# Tuning a nanobody against a cyanobacterial response regulator

The target is a response regulator from Cyanophyceae that contains a CheY-like receiver domain and a GGDEF domain, though the sequence here may cover just one domain. The binder is a 123-residue nanobody (VHH).

Target sequence: MSKILVVEDSQAQRETIINILKSHKFEIATAKNGVEAIAQAKSIQPDVIILDIVMPGMNGYEICRQLRDNPLTSHIRIAICSTKSTKVDRYWGFKQGANAYIIKPFSTKDLVDTVHELLPSQSRNRQKVDPYN

Starting design: EVQLVESGGGLVQPGGSLRLSCAASGFTFITLFMGWFRQAPGQEREFVALIDVSDGSTDYSDSARGRFTISRDNAKNTVYLQMNSLKPEDTGVYFCAALSRSLSPTGHYSEYWGQGTQVTVSS

The two are predicted to dock like this:
């Protein structure tokens, strides 16, 4: 089952994202700030992080950078979810290491399709049939 | 690696025009954005124009909008900046940038820069 970490400080927006993702059979963890997000990324090793970059305190772009700078989390796929919608805003997001950018307000389809596009398929990490290293 | 080579800079009088070119090479990359940034002496590098490679849509800084046009050659990884109605305030080094990733499914985008081309607008 695919694991999604939702990083959002607004309880209302966090619950909206959770409800959408739960109806599509994802396992969900949450974080309400950058310190929690980084800790949860390391401990639960999610397949995808959904990250709001507009949060009080820590800049979401900095969270992206820290995740990319740490070898334990550098592989995790990141979707930014933000009200910032200019081409320059998207450029900055991808420059900091995001793999996708979802503009708020978003449809259920936009969120779910983006997550599916970022998920590792049957692939590399879940396929461990080889008993030799 | 993506390599970017700018050309077309030079000295021009106020009100004049220049066309900058940026040729990108590096055949195993997916490019999401290409664009132009500039840096005047003693200033930070600032955004000028950006093109989204996927749909051709563009964005401009306030100082460029209406005077500059970014475009891309479909058949090449080449972008252009047509600069009209140039002002002394446009003087600076113009850098081409690309946001590109490897073909790896786990790759993320990296920013690549050219060496820059000097534009001088002087009466």
């Amino acid at each position: 089952m695919s694991k999604i970490l939702v990083v959002e400080d607004s309880q209302a927006q966090r619950e909206t994202i959770i409800n959408i993702l739960k109806s599509h059979k994802f396992e969900i963890a949450t974080a309400k700030n950058g310190v929690e997000a980084i800790a949860q990324a390391k401990s639960i090793q999610p397949d995808v992080i959904i990250l709001d970059i507009v949060m009080p305190g820590m800049n979401g772009y900095e969270i992206c950078r820290q995740l990319r700078d740490n070898p334990l989390t550098s592989h995790i796929r990141i979707a930014i979810c933000s009200t910032k919608s200019t081409k320059v805003d998207r450029y900055w997001g991808f420059k900091q290491g995001a793999n996708a950018y979802i503009i708020k307000p978003f449809s259920t389809k936009d969120l779910v399709d983006t997550v599916h596009e970022l998920l590792p398929s049957q692939s590399r990490n879940r396929q461990k049939v080889d008993p030799y290293n | 690696e993506v390599q970017l080579v700018e050309s077309g800079g030079g000295l021009v009088q106020p009100g004049g025009s220049l066309r900058l070119s940026c040729a990108a090479s590096g055949f195993t990359f997916i490019t999401l954005f290409m664009g132009w940034f500039r840096q005047a002496p003693g200033q930070e590098r600032e955004f000028v124009a950006l093109i989204d490679v996927s749909d051709g849509s563009t964005d401009y800084s306030d100082s460029a909008r209406g005077r500059f046009t970014i475009s891309r050659d479909n058949a090449k990884n080449t972008v252009y900046l047509q600069m009209n109605s140039l002002k002394p305030e446009d003087t600076g080094v113009y850098f081409c940038a690309a946001l590109s990733r490897s073909l790896s499914p786990t790759g993320h985008y990296s920013e690549y820069w050219g060496q820059g081309t000097q534009v001088t607008v002087s009466s």

Residues are numbered sequentially along each chain, not by an antibody scheme. All structures and outcomes here come from computational predictions of the interface, not from measurements.

The starting nanobody sits against a target helix carrying Lys87, Val88, Arg90, Tyr91, Phe94 and Lys95. It covers this surface with Leu32 and Phe33 from CDR1, Leu50 from CDR2, Leu99 and Tyr109 from CDR3, and the framework's Phe37 and Phe47. Binder Asp52 and Glu111 pair with the helix's positive charges, while CDR3 also reaches target Arg68, Arg77 and Gly97.

Each step mutates the best design so far, the incumbent, and is compared with it.

## D52E

A note on D52E: it greatly improves predicted affinity for the target. In CDR2, Asp52 already forms salt bridges with target Lys87 and Arg90. Glu52 keeps both and also packs against Lys87. The extra methylene probably lets the same negative charge reach its partners more comfortably while burying a little more surface. This variant becomes the incumbent.

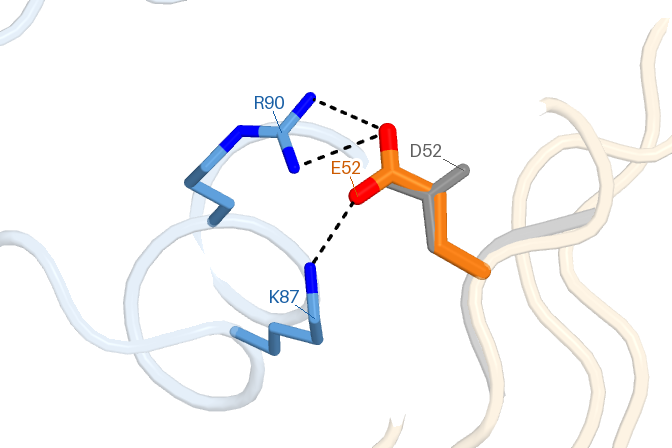
D52E beside target Lys87 and Arg90, with the old side chain in gray, the new one in orange and target residues in blue. Each close-up shows one of several predicted models, with close polar atoms joined by dashes; the text counts only contacts that most of the models share.

## H108T and S110K

With H108T and S110K, predicted affinity is improved over the incumbent. Both sit in CDR3. His108 lies against target Arg68 and Gly97, and the smaller Thr108 keeps the Arg68 contact as the pose shifts. Position 110 has no lasting target contact as serine or lysine.

A compact, branched side chain at 108 may help the loop settle, but the two mutations cannot be credited separately. Both are carried forward.

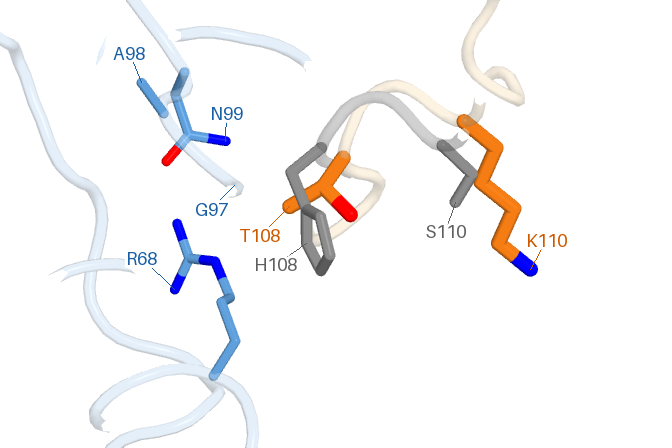
H108T and S110K with target Arg68, Gly97, Ala98 and Asn99.

## Y109I

When introduced into this binder, Y109I is predicted to impair binding severely. Tyr109 in CDR3 rests against target Phe94, whereas isoleucine only grazes Phe94, Lys95 and Gly97. The pose shifts, and binder Phe33 trades its contact with target Lys87 for one with Phe94.

Being hydrophobic is apparently not enough here: a flat ring likely offers reach and surface that isoleucine lacks. Tyr109 stays.

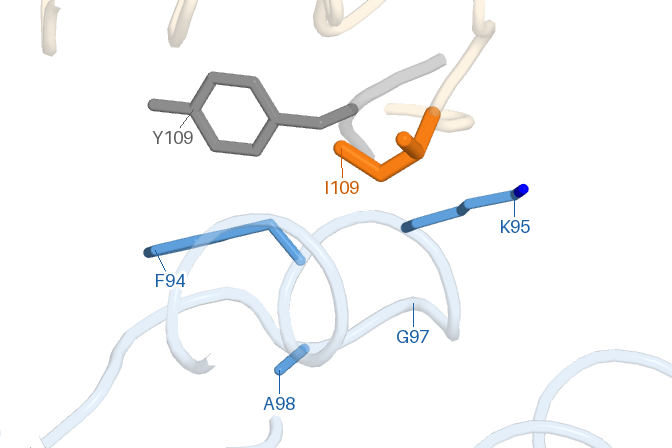
Y109I with target Phe94, Lys95, Gly97 and Ala98.

## I30P and T31P

Once I30P and T31P are made, binding is expected to increase relative to the incumbent. Neither original CDR1 residue holds a steady contact. Now Pro30 packs against Tyr132 in the target's C-terminal tail, and Pro31 brushes it. The pose adjusts too, bringing binder Phe33 onto target Phe94, while binder Thr106 gains packing with target His75 and a backbone hydrogen bond to Arg77.

Prolines restrict the backbone and may hold CDR1 in a useful shape, though the benefit could also come from the contacts gained elsewhere. The pair joins the incumbent.

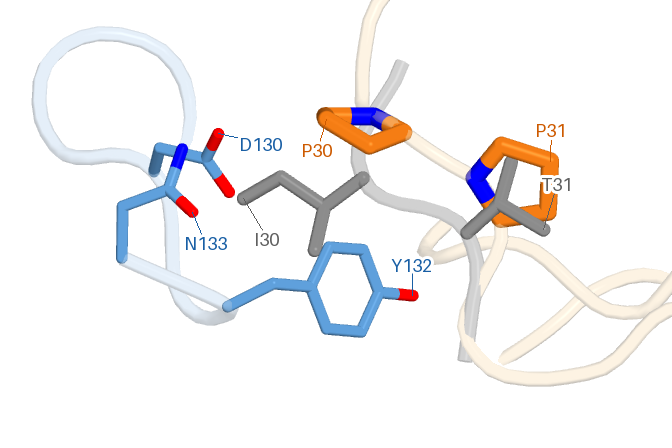
I30P and T31P near target Asp130, Tyr132 and Asn133, with the old binder laid onto the new pose.

## D59R and R101Q

Where D59R and R101Q are made, predicted affinity falls sharply. In the incumbent, CDR2's Asp59 lies against target Lys87 and hydrogen-bonds to its backbone, while CDR3's Arg101 only skims target Gln127 and Tyr132. The variant cannot be placed reliably, so its contacts are unknown.

Arginine at 59 would remove a hydrogen-bond acceptor and put a positive charge beside a lysine. That makes it a plausible culprit, although it is not tested alone. Neither mutation is kept.

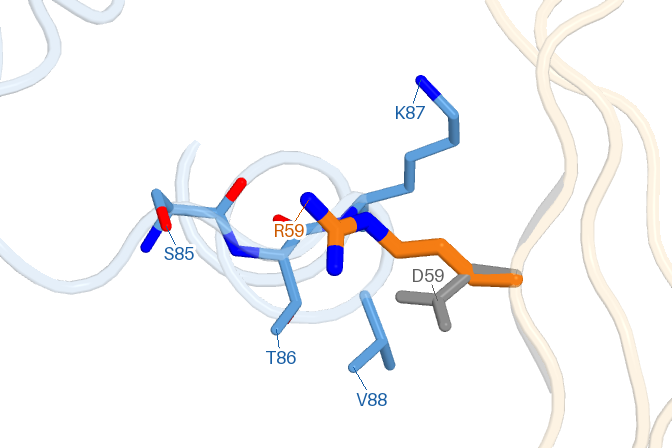
D59R near target Ser85, Thr86, Lys87 and Val88, with the variant laid onto the incumbent's pose.

## G107L and E111R

Together, G107L and E111R greatly weaken predicted affinity for the target. Within CDR3, Gly107 makes a backbone hydrogen bond to target Asn99. Glu111 packs against target Tyr91 and Lys95, forming a hydrogen bond with the first and a salt bridge with the second.

No dependable pose emerges for the variant. Reversing the charge next to Lys95 probably turns attraction into repulsion, and leucine may also crowd the loop. The incumbent stands.

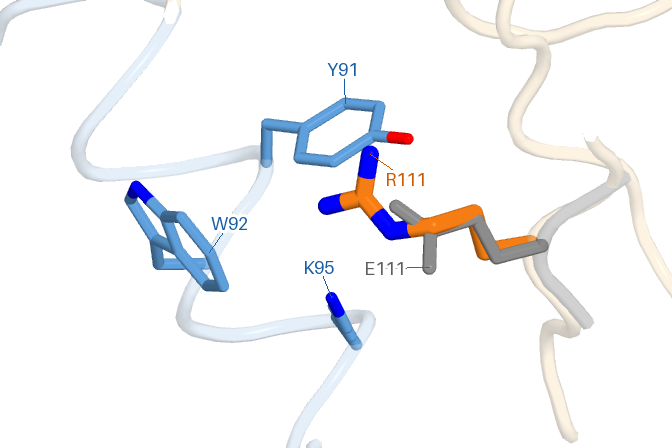
E111R near target Tyr91, Trp92 and Lys95, with the variant laid onto the incumbent's pose.

## P30I and T108P

With P30I and T108P, modelled affinity is diminished versus the incumbent. Restoring isoleucine at 30 loses the contact with target Tyr132. Thr108, which in the incumbent packs against both target Arg68 and Gly97, becomes a proline that only lightly meets them and Asn99.

As the pose shifts, binder Pro105 loses its backbone hydrogen bond to target Arg77, and binder Thr106 leaves His75. New hydrogen bonds, from binder Arg101 to the target's Asn99 backbone and from Thr106 to Arg77, apparently do not compensate. Either mutation could be responsible, and both are dropped.

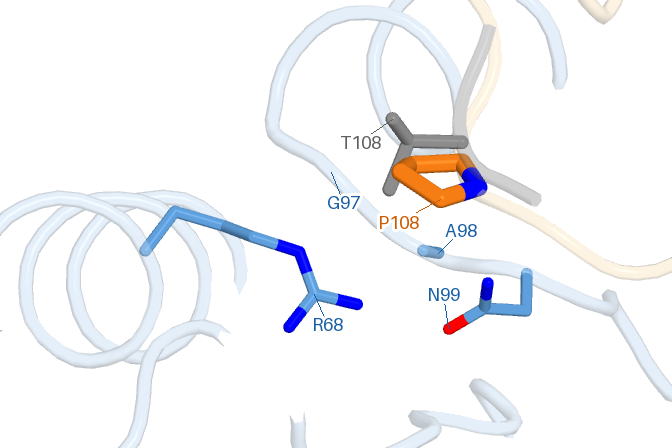
T108P with target Arg68, Gly97, Ala98 and Asn99.

## F29V and L103A

When introduced together, F29V and L103A have little effect on predicted binding. Valine gives up the packing between CDR1's Phe29 and target Tyr132, and CDR3's position 103 has no steady contact before or after. A contact can be visible in a model yet apparently contribute little. The incumbent is unchanged.

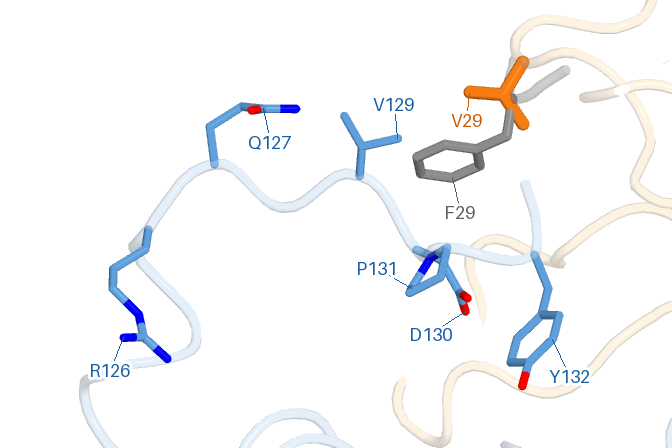
F29V beside the target's tail, including Gln127, Pro131 and Tyr132.

## R101T

Once R101T is in place, binding is expected to decrease relative to the incumbent. Arg101 makes only glancing contact with target Gln127 and Tyr132, and threonine makes none that persists. So faint a loss does not really explain the result. Arg101 is retained.

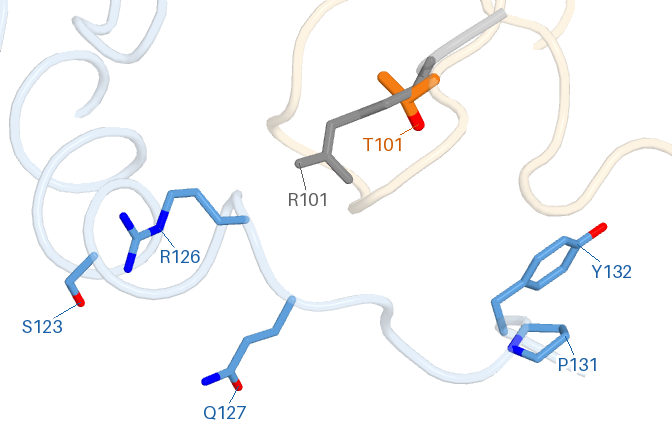
R101T with target Ser123, Arg126, Gln127, Pro131 and Tyr132.

## F29V and Y109N

Where F29V and Y109N are made, computed affinity drops steeply. Val29 again loses target Tyr132, and Asn109 replaces packing against target Phe94 with a hydrogen bond to its backbone. The pose shifts, separating binder Phe33 from target Lys87 and breaking binder Thr106's backbone hydrogen bonds to target Arg77 and Asn99.

Since F29V is tolerated alongside L103A, suspicion falls on Y109N. As with isoleucine, the missing ring seems to matter, and a new hydrogen bond does not replace it. The variant is set aside.

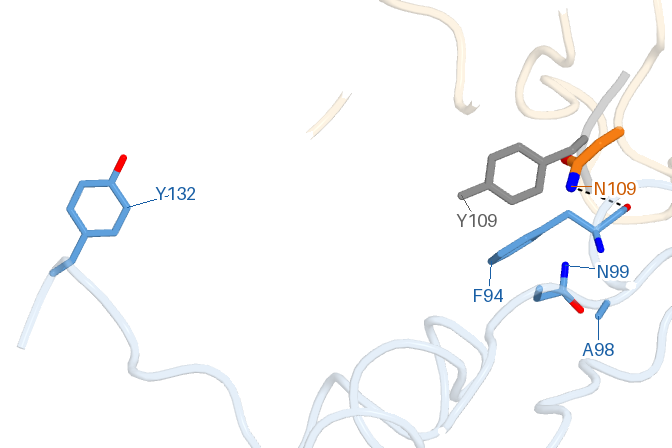
Y109N with target Phe94, Ala98, Asn99 and Tyr132.

## T108A

A note on T108A: it weakens predicted affinity for the target. Alanine still meets target Gly97 but no longer reaches Arg68. This single mutation suggests that threonine's extra atoms provide useful packing. More bulk is not automatically better, since the earlier gain includes replacing histidine here. Thr108 stays.

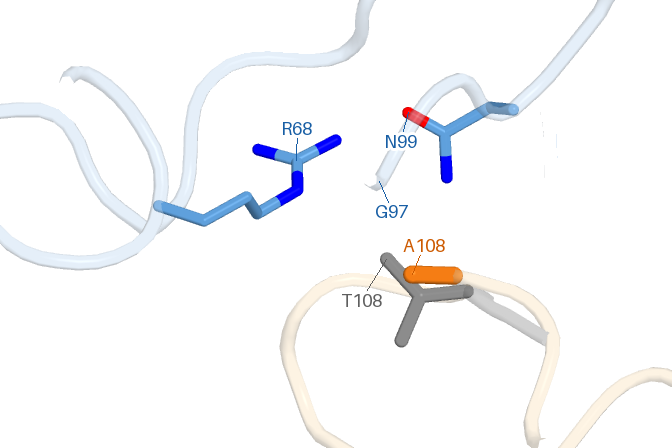
T108A with target Arg68, Gly97 and Asn99.

## F33Y and L99K

With F33Y and L99K, predicted affinity is greatly diminished versus the incumbent. Binder Phe33 normally touches target Lys87, Arg90, Tyr91 and Phe94, while binder Leu99 nestles against Tyr91, Phe94 and Lys95. The variant docks differently, with both new residues on target Trp92 and Tyr33 also on Lys95.

Adding a hydroxyl and a positive charge to this close-packed center probably makes it costly to bury, though their shares cannot be separated. Neither is carried forward.

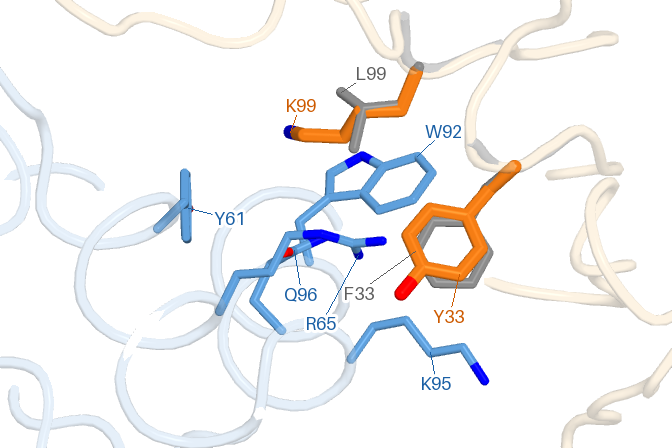
F33Y and L99K with target Tyr61, Arg65, Trp92, Lys95 and Gln96, with the old binder laid onto the new pose.

## F29V and T106D

When introduced into this binder, F29V and T106D leave modelled binding about the same. Val29 lacks the contact with target Tyr132. In CDR3, Asp106 loses threonine's packing against target His75 but keeps the backbone hydrogen bonds to Arg77 and Asn99. Those bonds need no particular side chain, which may explain the tolerance. The incumbent remains.

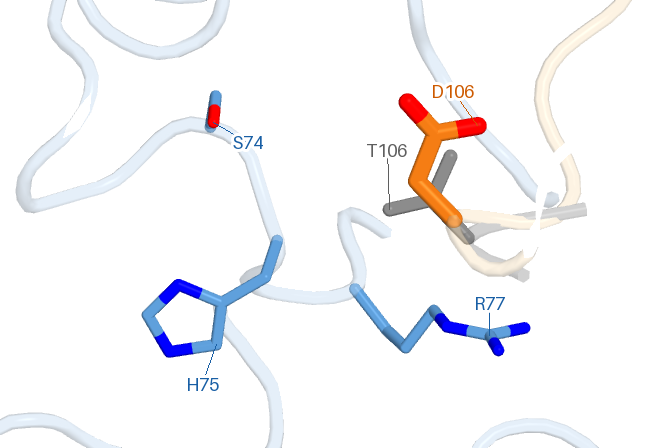
T106D with target Ser74, His75 and Arg77.

## L99Y

Once L99Y is made, binding is expected to fall far below the incumbent's. Leu99 fits among target Tyr91, Phe94 and Lys95, but the tyrosine variant yields no trustworthy pose. Its larger, rigid, hydroxyl-tipped ring may not fit that space. Together with the lysine variant, this points to a need for a modest, nonpolar side chain. Leu99 is kept.

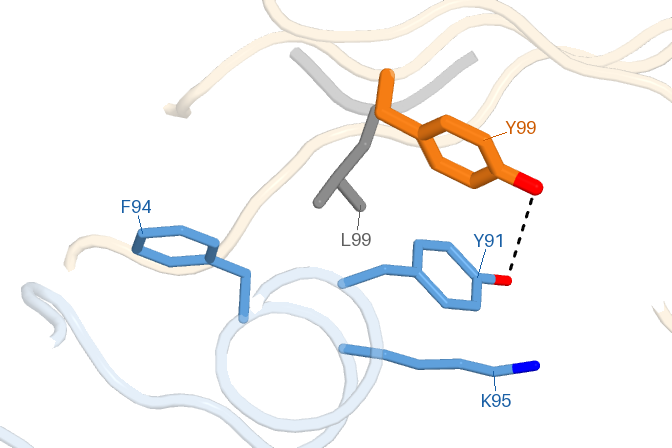
L99Y with target Tyr91, Phe94 and Lys95.

## P30V and R101D

Where P30V and R101D are made, predicted affinity is roughly preserved. Val30 exchanges proline's contact with target Tyr132 for packing against Gln127 and Val129, plus a backbone-to-backbone hydrogen bond with Gln127. In place of arginine's faint contacts, Asp101 forms salt bridges with target Arg124 and Arg126 and packs against the latter. Binder Thr28 also gains a backbone hydrogen bond with target Val129, and binder Phe29 meets Lys128.

All this brings no clear gain, perhaps because the tail is flexible and costly to pin down. The incumbent holds.

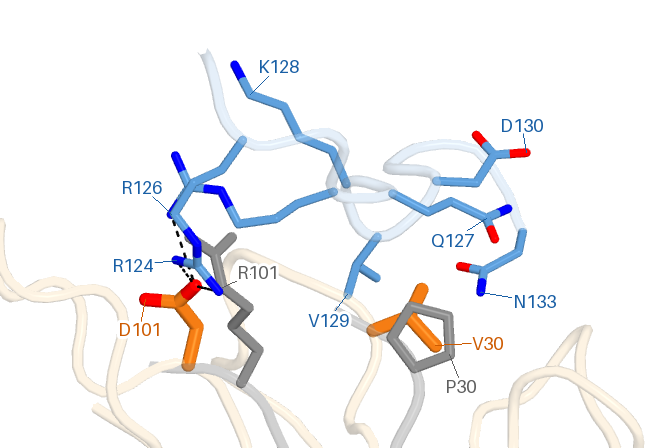
P30V and R101D with target residues including Arg124, Arg126, Gln127 and Val129.

## R101Q and G107I

Together, R101Q and G107I weaken predicted affinity for the target. Gln101 loses the light contacts with target Gln127 and Tyr132. Ile107 gains packing against target Arg68 but lacks glycine's backbone hydrogen bond to Asn99.

Glycine may allow a loop shape that bulkier residues resist. However, R101T alone also scores poorly against the incumbent, so either position could contribute. Both mutations are dropped.

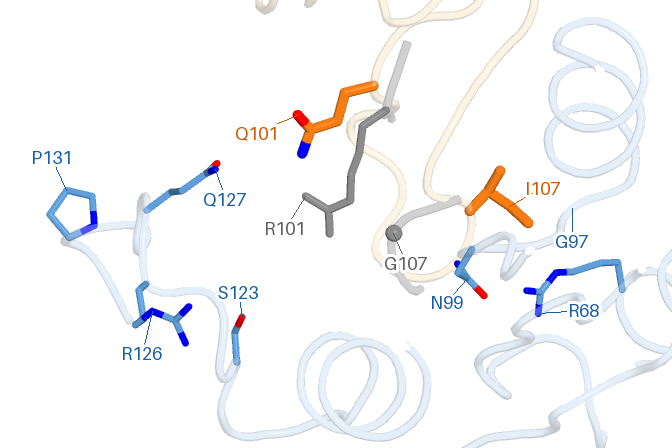
R101Q and G107I with target residues including Arg68, Gly97, Asn99 and Gln127.

## The final design

The best design combines I30P, T31P, D52E, H108T and S110K. It has a confidently modelled interface and is predicted to bind far better than the start.

Final sequence: EVQLVESGGGLVQPGGSLRLSCAASGFTFPPLFMGWFRQAPGQEREFVALIEVSDGSTDYSDSARGRFTISRDNAKNTVYLQMNSLKPEDTGVYFCAALSRSLSPTGTYKEYWGQGTQVTVSS

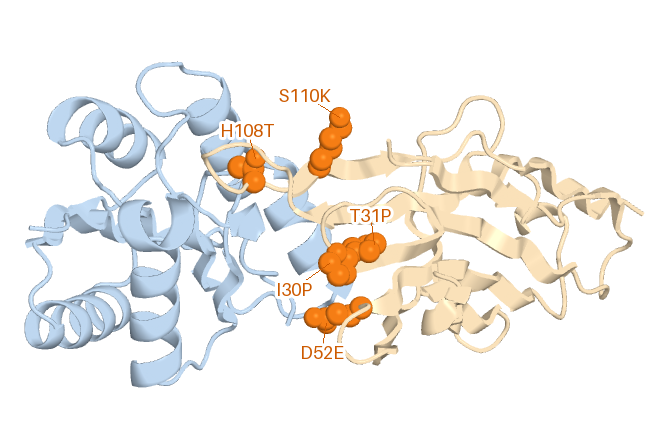
The final complex, with the target in pale blue, the binder in pale orange and side chains that differ from the start as orange spheres.

## What this target wants

The predictions favor a hydrophobic center over target Tyr91 and Phe94, built from binder Phe33, a leucine-sized residue at 99 and an aromatic ring at 109. Binder Leu32, Phe37, Phe47 and Leu50 complete the patch, though they go untested.

Around that center, they favor acidic side chains: glutamate at 52 for target Lys87 and Arg90, the clearest single gain, and probably Asp59 and Glu111 for target Lys87 and Lys95. In CDR3, they favor Thr108 against target Arg68, backbone hydrogen bonds from positions 105 to 107, and arginine over threonine at 101. The CDR1 prolines help as a pair, while binder positions 29, 103 and 106 appear more forgiving.

The models disfavor variants that put positive charge opposite the target's lysines, add bulk or polarity at 99, remove the ring at 109 or enlarge Gly107, though the evidence on charge and Gly107 comes from paired mutations. Extra contacts with the target's tail do not reliably raise predicted affinity.